Nanobody mutations at the interface with UPF0102 protein Amet_2739

The target is Amet_2739, a UPF0102 family protein from Eubacteriales. The site considered here comprises a helical stretch and neighboring strand and loop residues.

Target sequence: MSKSLGELGERIIGQYLEKKGYRLIETNYRTKLGEIDIIAYKGTIIAFVEVKTRRSQSYGMPCEAVNWQKQQRLHRVASHYIARKGLINYDFRFDVAEVIIGKEKKIHYINNAF

Starting nanobody (VHH) sequence: EVQLVESGGGLVEAGGSLRLSCVASGLVGDLVVMAWFRQVPGQEREFVSHIAILLGTTYYADSVKGRFTISRDNAKNAMYLQMNELKPDDTAVYYCAAEKYSDDPDPDFFPLQFWGQGTQVTVSS

This is the structural model for those sequences.
């Protein structure tokens, strides 16, 4: 199996979003400036999603926040994406999804996280 | 090909306010981000704030959050920085900067591709 923990978490969040009625536009959208893990849309909403994945063996440890330099970079990457695709008349949102993988999968999804 | 001109700097007492302007001209149709940076002589340029033109979102350095507000007038290709509750530590040359669309944006262009000449802000105690 060539998948990493992060790759598994992204797949889990992709399925979660689809179940919520989103369509996935991109996964692992990469530029030299940075990467957006998931880009999804529903109606007029386009969500740029950062996925954080961890194992439950670190029970009680908080999910790390997206630091300000990474937030700045992700805003820039999304801006180039929006211009590239000519996206107009959409509501753009930056979300964080945490996946905790253990006996059960737990998802914490935060709209407008940054 | 893009020219940025800052204005609005000056001398102000601590606790006062200033509003900086940056007007973009030339081939401005592909701009995706505009930003303010500042520099104290002998130090590297410090990020202050940016606005993502298409997103409309803004971001601020912690040192200015709650005191400074960035905004943009799309019709005039102008960006503004409203600076309130100014402190002596805000004394610096303030630079407008901008980034054009790229199919594969490169971090080696950090902070950004285009820069103005700067405007001096001096905050006296």
């Amino acid at each position: 199996m060539s998948k990493s923990l992060g790759e598994l978490g992204e797949r889990i969040i992709g399925q979660y979003l689809e179940k919520k009625g989103y369509r996935l536009i991109e996964t692992n959208y990469r530029t030299k400036l940075g990467e957006i893990d998931i880009i999804a849309y529903k109606g007029t909403i386009i969500a740029f999603v950062e996925v954080k994945t961890r194992r439950s063996q670190s029970y009680g440890m908080p999910c790390e926040a997206v630091n300000w330099q990474k937030q700045q970079r992700l805003h820039r990457v999304a801006s180039h994406y929006i211009a590239r695709k000519g996206l107009i008349n959409y509501d753009f949102r930056f979300d964080v999804a945490e996946v905790i993988i253990g006996k059960e999968k737990k998802i914490h999804y935060i709209n407008n996280a940054f | 090909e893009v020219q940025l001109v800052e204005s609005g700097g000056g001398l102000v007492e601590a606790g006062g306010s200033l509003r900086l302007s940056c007007v973009a001209s030339g081939l401005v149709g592909d701009l995706v981000v505009m930003a303010w940076f500042r520099q104290v002589p002998g130090q590297e340029r410090e990020f202050v704030s940016h606005i993502a033109i298409l997103l409309g979102t803004t971001y601020y350095a912690d040192s200015v959050k709650g005191r400074f507000t960035i905004s943009r007038d799309n019709a005039k290709n102008a960006m503004y920085l409203q600076m309130n509750e100014l402190k002596p530590d805000d004394t610096a040359v303030y630079y407008c900067a901008a980034e054009k669309y790229s199919d594969d944006p490169d971090p080696d262009f950090f902070p950004l591709q285009f820069w103005g000449q700067g405007t001096q802000v001096t905050v006296s105690s």

All structures are computed, and every binding outcome is a prediction from a modeled interface rather than a measurement. Numbering is sequential along each chain and follows no antibody scheme. Each round mutates the incumbent, the best binder so far.

1. With V33->L in CDR1 and T57->I in CDR2, binding is expected to increase greatly relative to the starting design. The start has no reliable placement on the target, whereas the variant rests I57 against target F94 and brings binder L33 just within reach of target R76. Replacing a hydroxyl with hydrocarbon plausibly suits the phenyl ring, although neither mutation is tested alone. The variant becomes the incumbent.

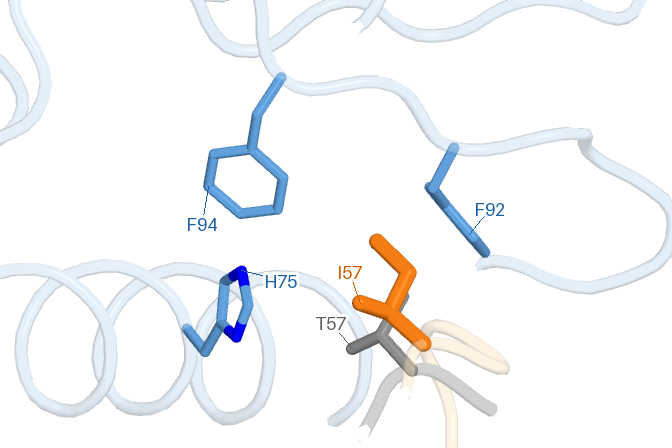
T57->I is shown with target H75, F92 and F94, with the old side chain gray, the new one orange and target residues blue. Only one of the repeated predictions is pictured each time, with dashes for its possible hydrogen bonds; the text counts only contacts that most of the models share.

2. L54->V in CDR2 and P105->W in CDR3 are expected to lower affinity sharply. In the incumbent, L54 lies against target I82 and A83, and P105 nestles among target T31, L33 and H80. The variant cannot be placed with confidence, perhaps because tryptophan is too bulky for the proline's niche. Neither mutation is kept.

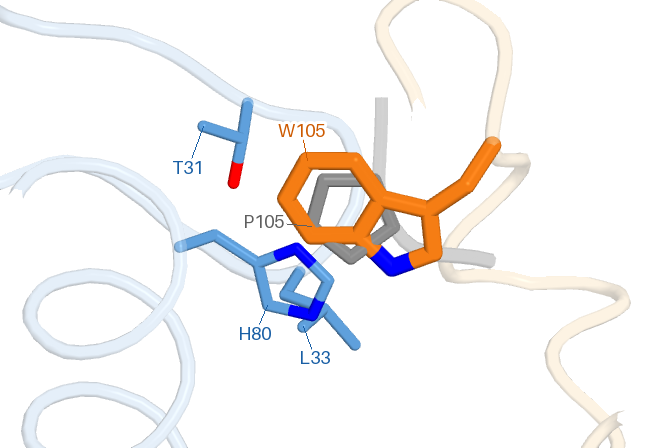
P105->W is shown with target T31, L33 and H80.

3. Together, Y101->N and S102->T in CDR3 push predicted binding far downward. Beforehand, Y101 contacts target H80, A83 and R84, and the S102 backbone hydrogen-bonds to that histidine. No dependable pose remains. Altered loop geometry is a possible cause, but the two effects cannot be separated. The incumbent stands.

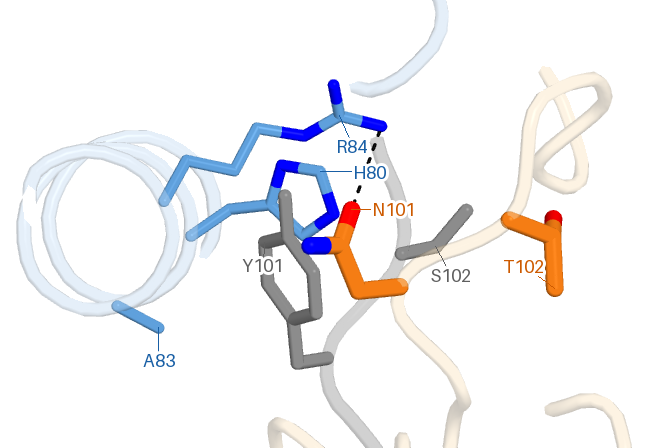
Y101->N and S102->T appear beside target H80, A83 and R84.

4. The variant with I57->D in CDR2 and P111->Y in CDR3 is predicted to bind far worse. The incumbent sets I57 against target F94 and hydrogen-bonds the P111 backbone to target R76, while the variant finds no convincing pose. A charge beside a phenyl ring is probably costly, and removing proline may loosen CDR3. Both are discarded.

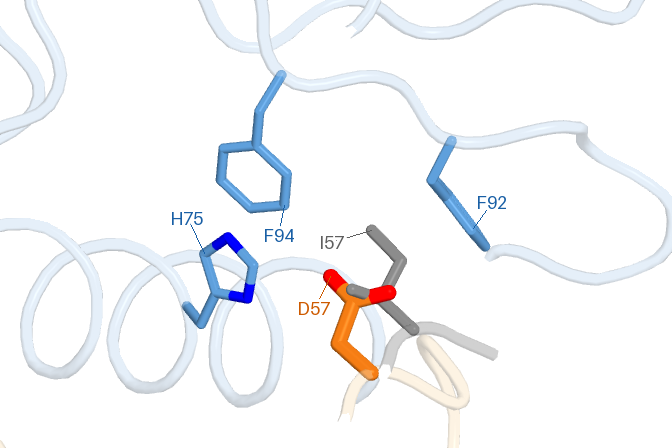
I57->D is shown with target H75, F92 and F94.

5. With H50->S in CDR2 and Y101->H in CDR3, binding is expected to stay about level with the incumbent. H50 contacts target Q72 and hydrogen-bonds to target H75, whereas serine only grazes the glutamine. H101 retains target H80 and A83 but not R84. Elsewhere, D103 and P107 gain packing on target R84 and L33, which may offset losing Y59's contact with target W68 and D104's salt bridge to target K32. The incumbent is retained.

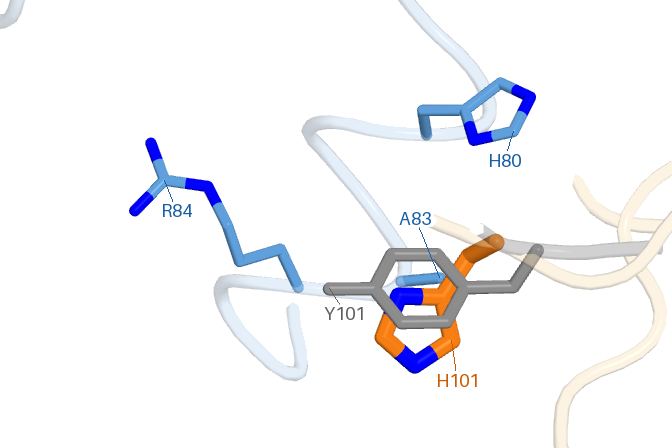
Y101->H appears beside target H80, A83 and R84.

6. A52->L in CDR2 and D106->A in CDR3 are expected to raise affinity. A52 only brushes target S79, while leucine reaches target H75, plausibly filling unused space. Binder position 106 stays marginal to the interface. P107 gains contact with target L33, although I57 and E99 lose packing on target F94 and R76, respectively. Both mutations are carried forward.

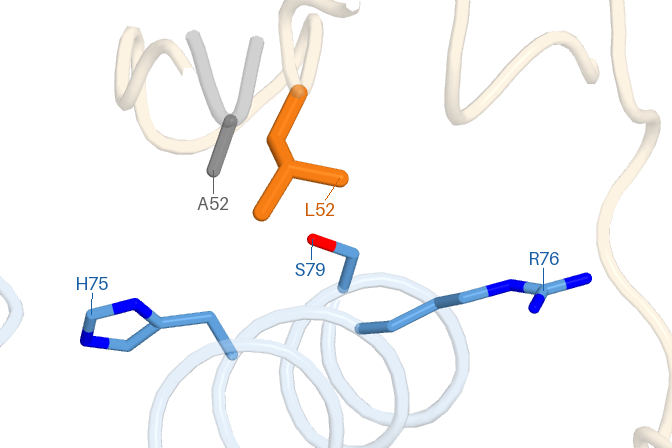
A52->L is shown with target H75, R76 and S79.

7. In effect, binder L33->N in CDR1 and S102->V in CDR3 leave predicted binding where it is. Asparagine gives up the leucine's contact with target R76, apparently at little cost. V102 preserves the hydrogen bond to target H80, presumably because the backbone makes it. Neither is adopted.

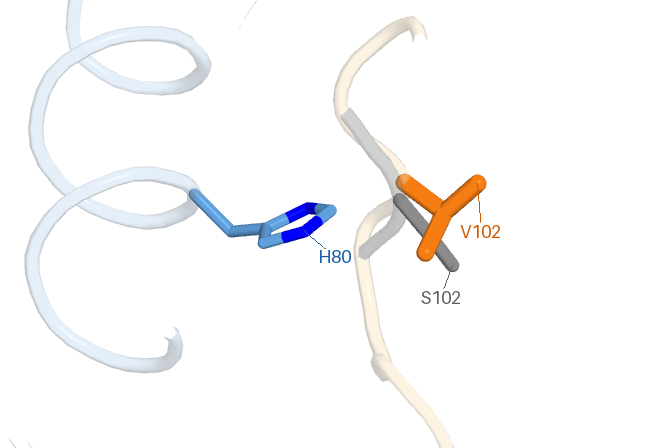
S102->V appears beside target H80.

8. The variant with H50->Y and L55->V, both in CDR2, is predicted to bind about as well as the incumbent. Tyrosine extends from target Q72 to W68 and H75, hydrogen-bonding to the latter. Valine keeps only target F92, where leucine also covers H75, S79, I82 and F94. Nearby, binder F47 and F109 gain target W68, I57 shifts from target H75 to F94, and Y59 loses contacts with target Q72 and H75. Gains and losses may cancel, and the incumbent stays.

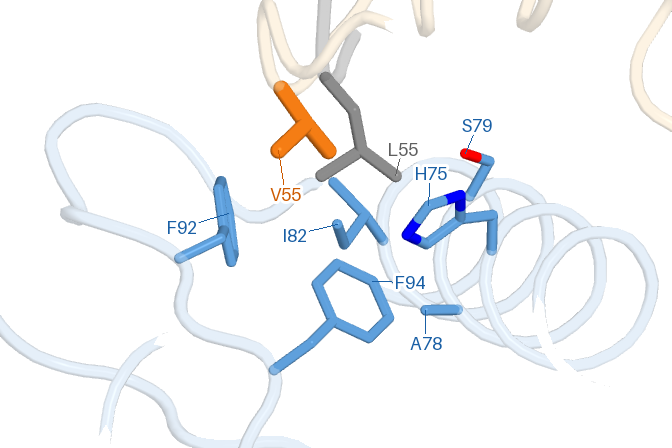
L55->V is shown with target H75, S79, I82, F92 and F94.

9. With L54->I in CDR2 and Y101->A in CDR3, binding is expected to increase. Isoleucine keeps the leucine's partners, target I82 and A83, while alanine leaves target H80 and A83 but still meets R84. F109 gains contact with target R76, and L55 loses target H75. These contacts do not clearly explain the improvement. The variant becomes the incumbent.

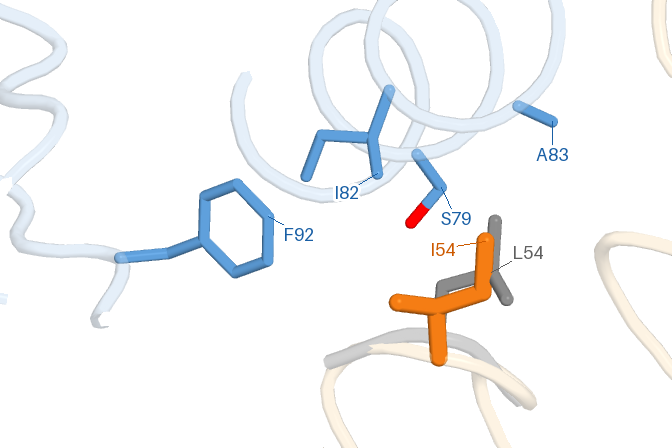
L54->I appears beside target S79, I82, A83 and F92.

10. D103->E and F109->L in CDR3 are expected to leave affinity essentially intact. Glutamate preserves the salt bridge to target R84 and adds packing there, while A101 loses its contact with that arginine. Leucine replaces phenylalanine against target R76. Conserved charge and hydrophobicity probably explain the tolerance. The incumbent is unchanged.

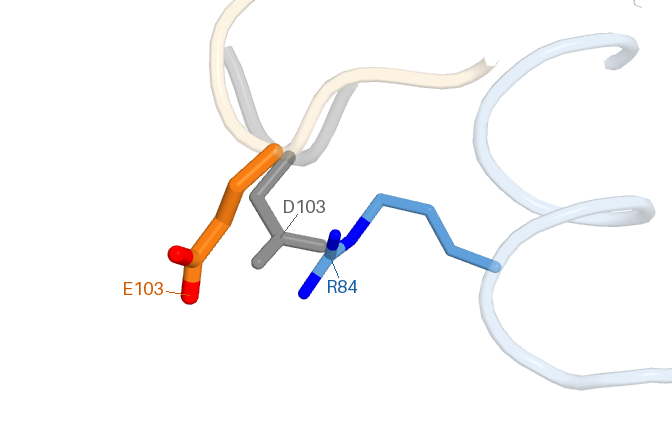
D103->E is shown with target R84.

11. Together, D103->E and P105->I in CDR3 push predicted binding downward. E103 again pairs with target R84. I105 still contacts target T31, L33 and H80, but lacks the proline's backbone hydrogen bond with target L33. D104 also loses its hydrogen bond to the target K32 backbone, and P107 leaves target L33. Since round 10 tolerates E103, losing proline's constraint on the loop is the likelier cause. Neither is kept.

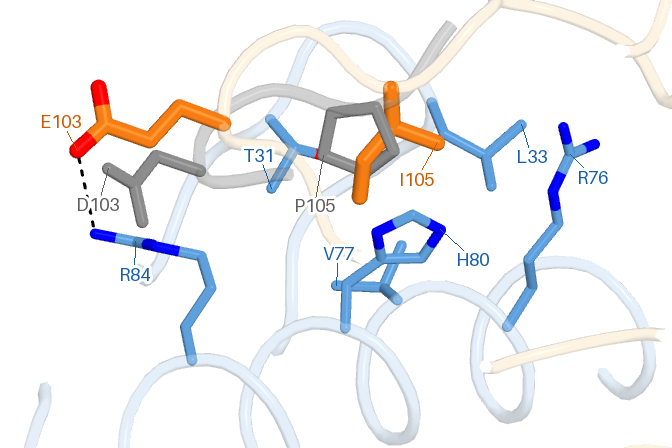
P105->I and D103->E appear with target T31, L33, H80 and R84.

12. The variant with D103->L and P105->I in CDR3 is predicted to bind far worse. L103 forfeits the salt bridge and merely skims target Y29 and R84. I105 makes no stable contact, and D104 and P107 lose contacts with target K32 and L33. Only position 103 differs from round 11, suggesting that its negative charge helps anchor this loop. The variant is dropped.

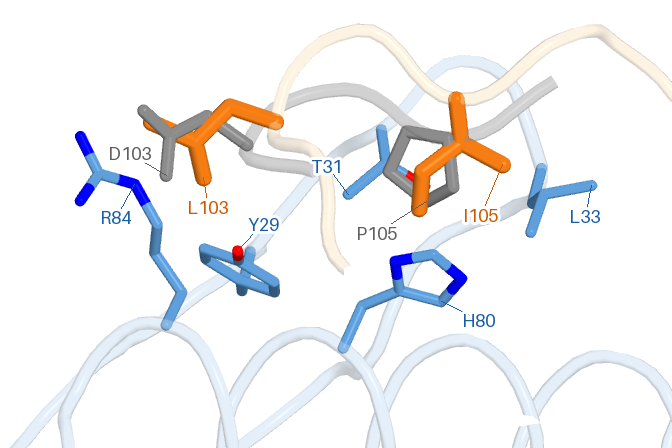
P105->I and D103->L are shown with target Y29, T31, L33, H80 and R84.

13. With S102->K and P107->I in CDR3, binding is expected to decrease. K102 keeps the backbone bond to target H80 and adds packing there. P107 spans target K32 and L33, but isoleucine meets only the latter, and binder H50 loses target Q72. Either a less constrained loop or a positive charge near this basic surface could be responsible. The incumbent stands.

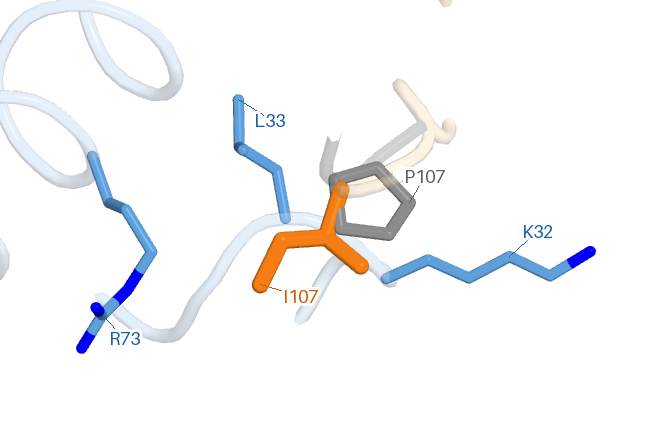
P107->I appears beside target K32, L33 and R73.

14. E99->T and A101->Y in CDR3 are expected to lower affinity greatly. E99 forms a salt bridge with target R76 and a hydrogen bond with target H80, while A101 touches target R84. The variant has no reliable pose. Earlier incumbents accommodate Y101, so losing the glutamate is the more probable cause. Both are discarded.

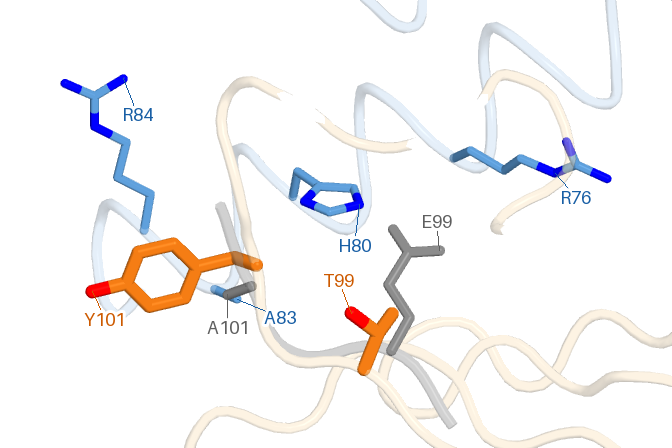
A101->Y and E99->T are shown with target R76, H80, A83 and R84.

15. Together, L52->W in CDR2 and D108->E in CDR3 push predicted binding steeply downward. Tryptophan adds target S79 to the leucine's H75 and R76 contacts, and L55 regains target H75. Position 108 goes from grazing target R76 to hydrogen-bonding it through the backbone. However, binder L33 and H50 lose target R76 and Q72, and P105 loses its backbone bond with target L33. The large ring may displace the surrounding loops. Neither mutation is kept.

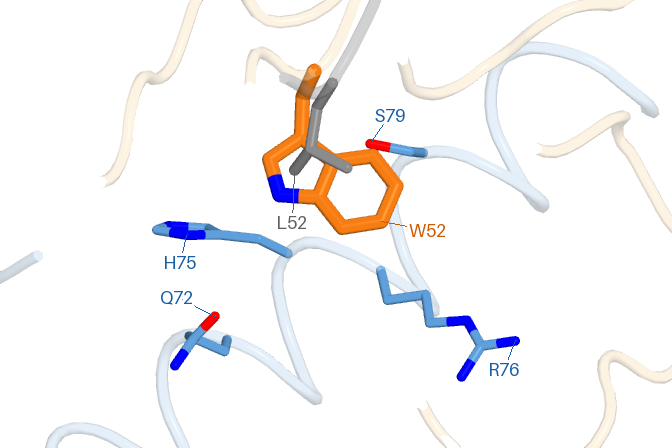
L52->W appears beside target Q72, H75, R76 and S79.

16. The variant with L55->S in CDR2 and E99->Y in CDR3 is predicted to bind far worse, and its placement is uncertain. Serine removes the hydrocarbon covering target I82, F92 and F94, while tyrosine removes the carboxylate engaging target R76 and H80. Either loss might suffice. The incumbent is retained.

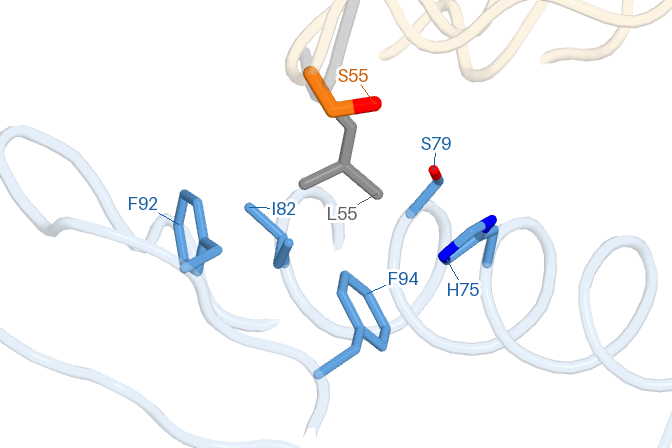
L55->S is laid onto the earlier design's pose beside target H75, S79, I82, F92 and F94.

17. With S102->H and L112->A in CDR3, binding is expected to stay roughly level. H102 maintains the backbone bond to target H80, and position 112 has no persistent contact before or after. P105 and A106 gain contacts with target K32, perhaps balancing F109's departure from target R76. Neither is adopted.

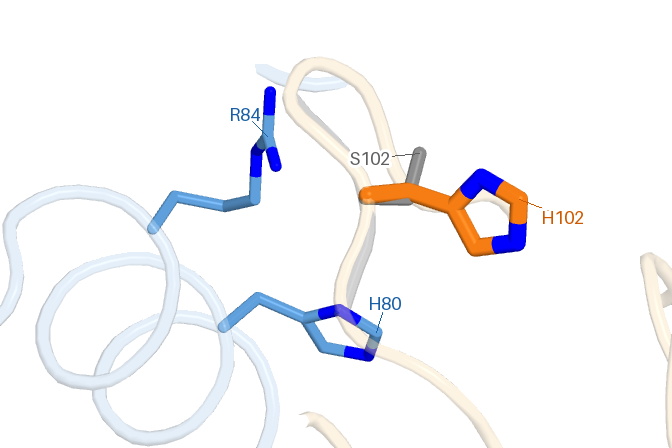
S102->H is shown with target H80 and R84.

18. Binder L33->N in CDR1 and D104->L in CDR3 are expected to lower affinity. N33 loosens contact with target R76, and L104 loses the aspartate's salt bridge, hydrogen bond and packing with target K32. P105's backbone bond and P107's contact with target L33 also disappear, despite new contacts along the target helix. Because round 7 tolerates N33, the lost aspartate probably matters more. The incumbent stays.

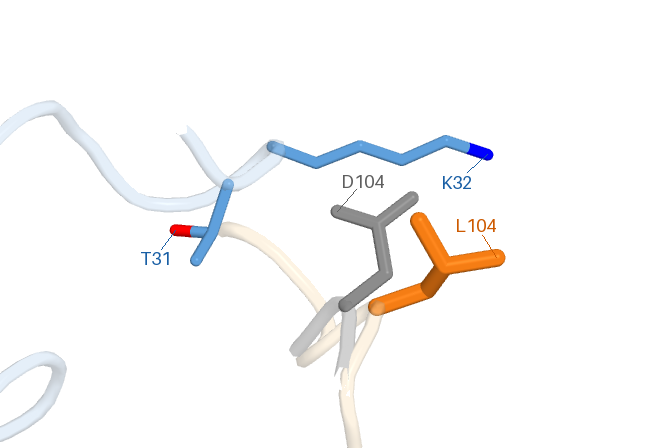
D104->L appears beside target T31 and K32.

19. Together, L52->S in CDR2 and S102->W in CDR3 push predicted binding far downward. The incumbent's L52 lies against target H75 and R76, and its S102 backbone bonds to target H80, but the variant has no credible pose. Serine may leave a gap, or tryptophan may exceed the room that smaller residues find at 102. Both are discarded.

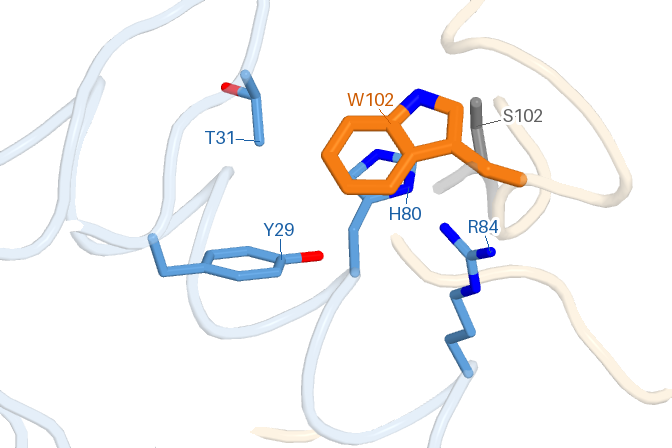
S102->W is shown with target Y29, T31, H80 and R84.

The best design overall comes from round 9 and carries V33->L, A52->L, L54->I, T57->I, Y101->A and D106->A. Its interface is modeled with confidence, and it is predicted to bind far better than the start.

Final sequence: EVQLVESGGGLVEAGGSLRLSCVASGLVGDLVLMAWFRQVPGQEREFVSHILIILGITYYADSVKGRFTISRDNAKNAMYLQMNELKPDDTAVYYCAAEKASDDPAPDFFPLQFWGQGTQVTVSS

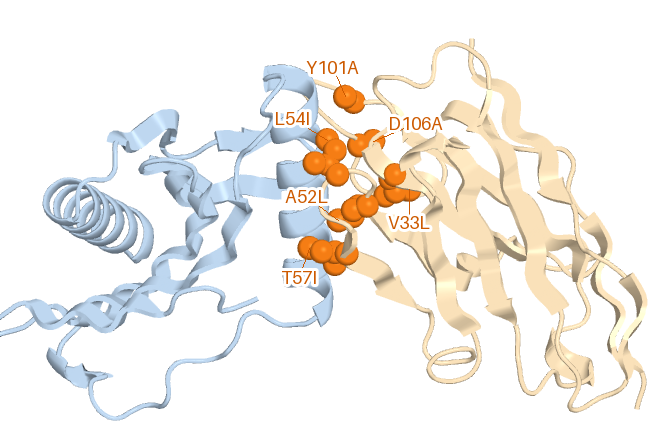
The final complex is shown with the target pale blue, the binder pale orange and side chains that differ from the start as orange spheres.

The predictions favor a binder with a hydrophobic CDR2 and an acidic CDR3. In CDR2, leucine or isoleucine at 52, 54, 55 and 57 covers target H75, R76, I82, A83, F92 and F94, while Y59 adds packing and hydrogen bonds around target Q72. In CDR3, acids at 99, 103 and 104 pair with target R76, R84 and K32, respectively, with either aspartate or glutamate serving at 103. Prolines at 105 and 107 appear to hold the loop against the target's T31 to L33 segment. Binder positions 33, 50, 101, 102, 109 and 112 allow some variation. Although the evidence comes from paired mutations, the predictions disfavor removing those acids or prolines, placing small polar or charged residues at 52, 55 or 57, and introducing tryptophan at 52, 102 or 105.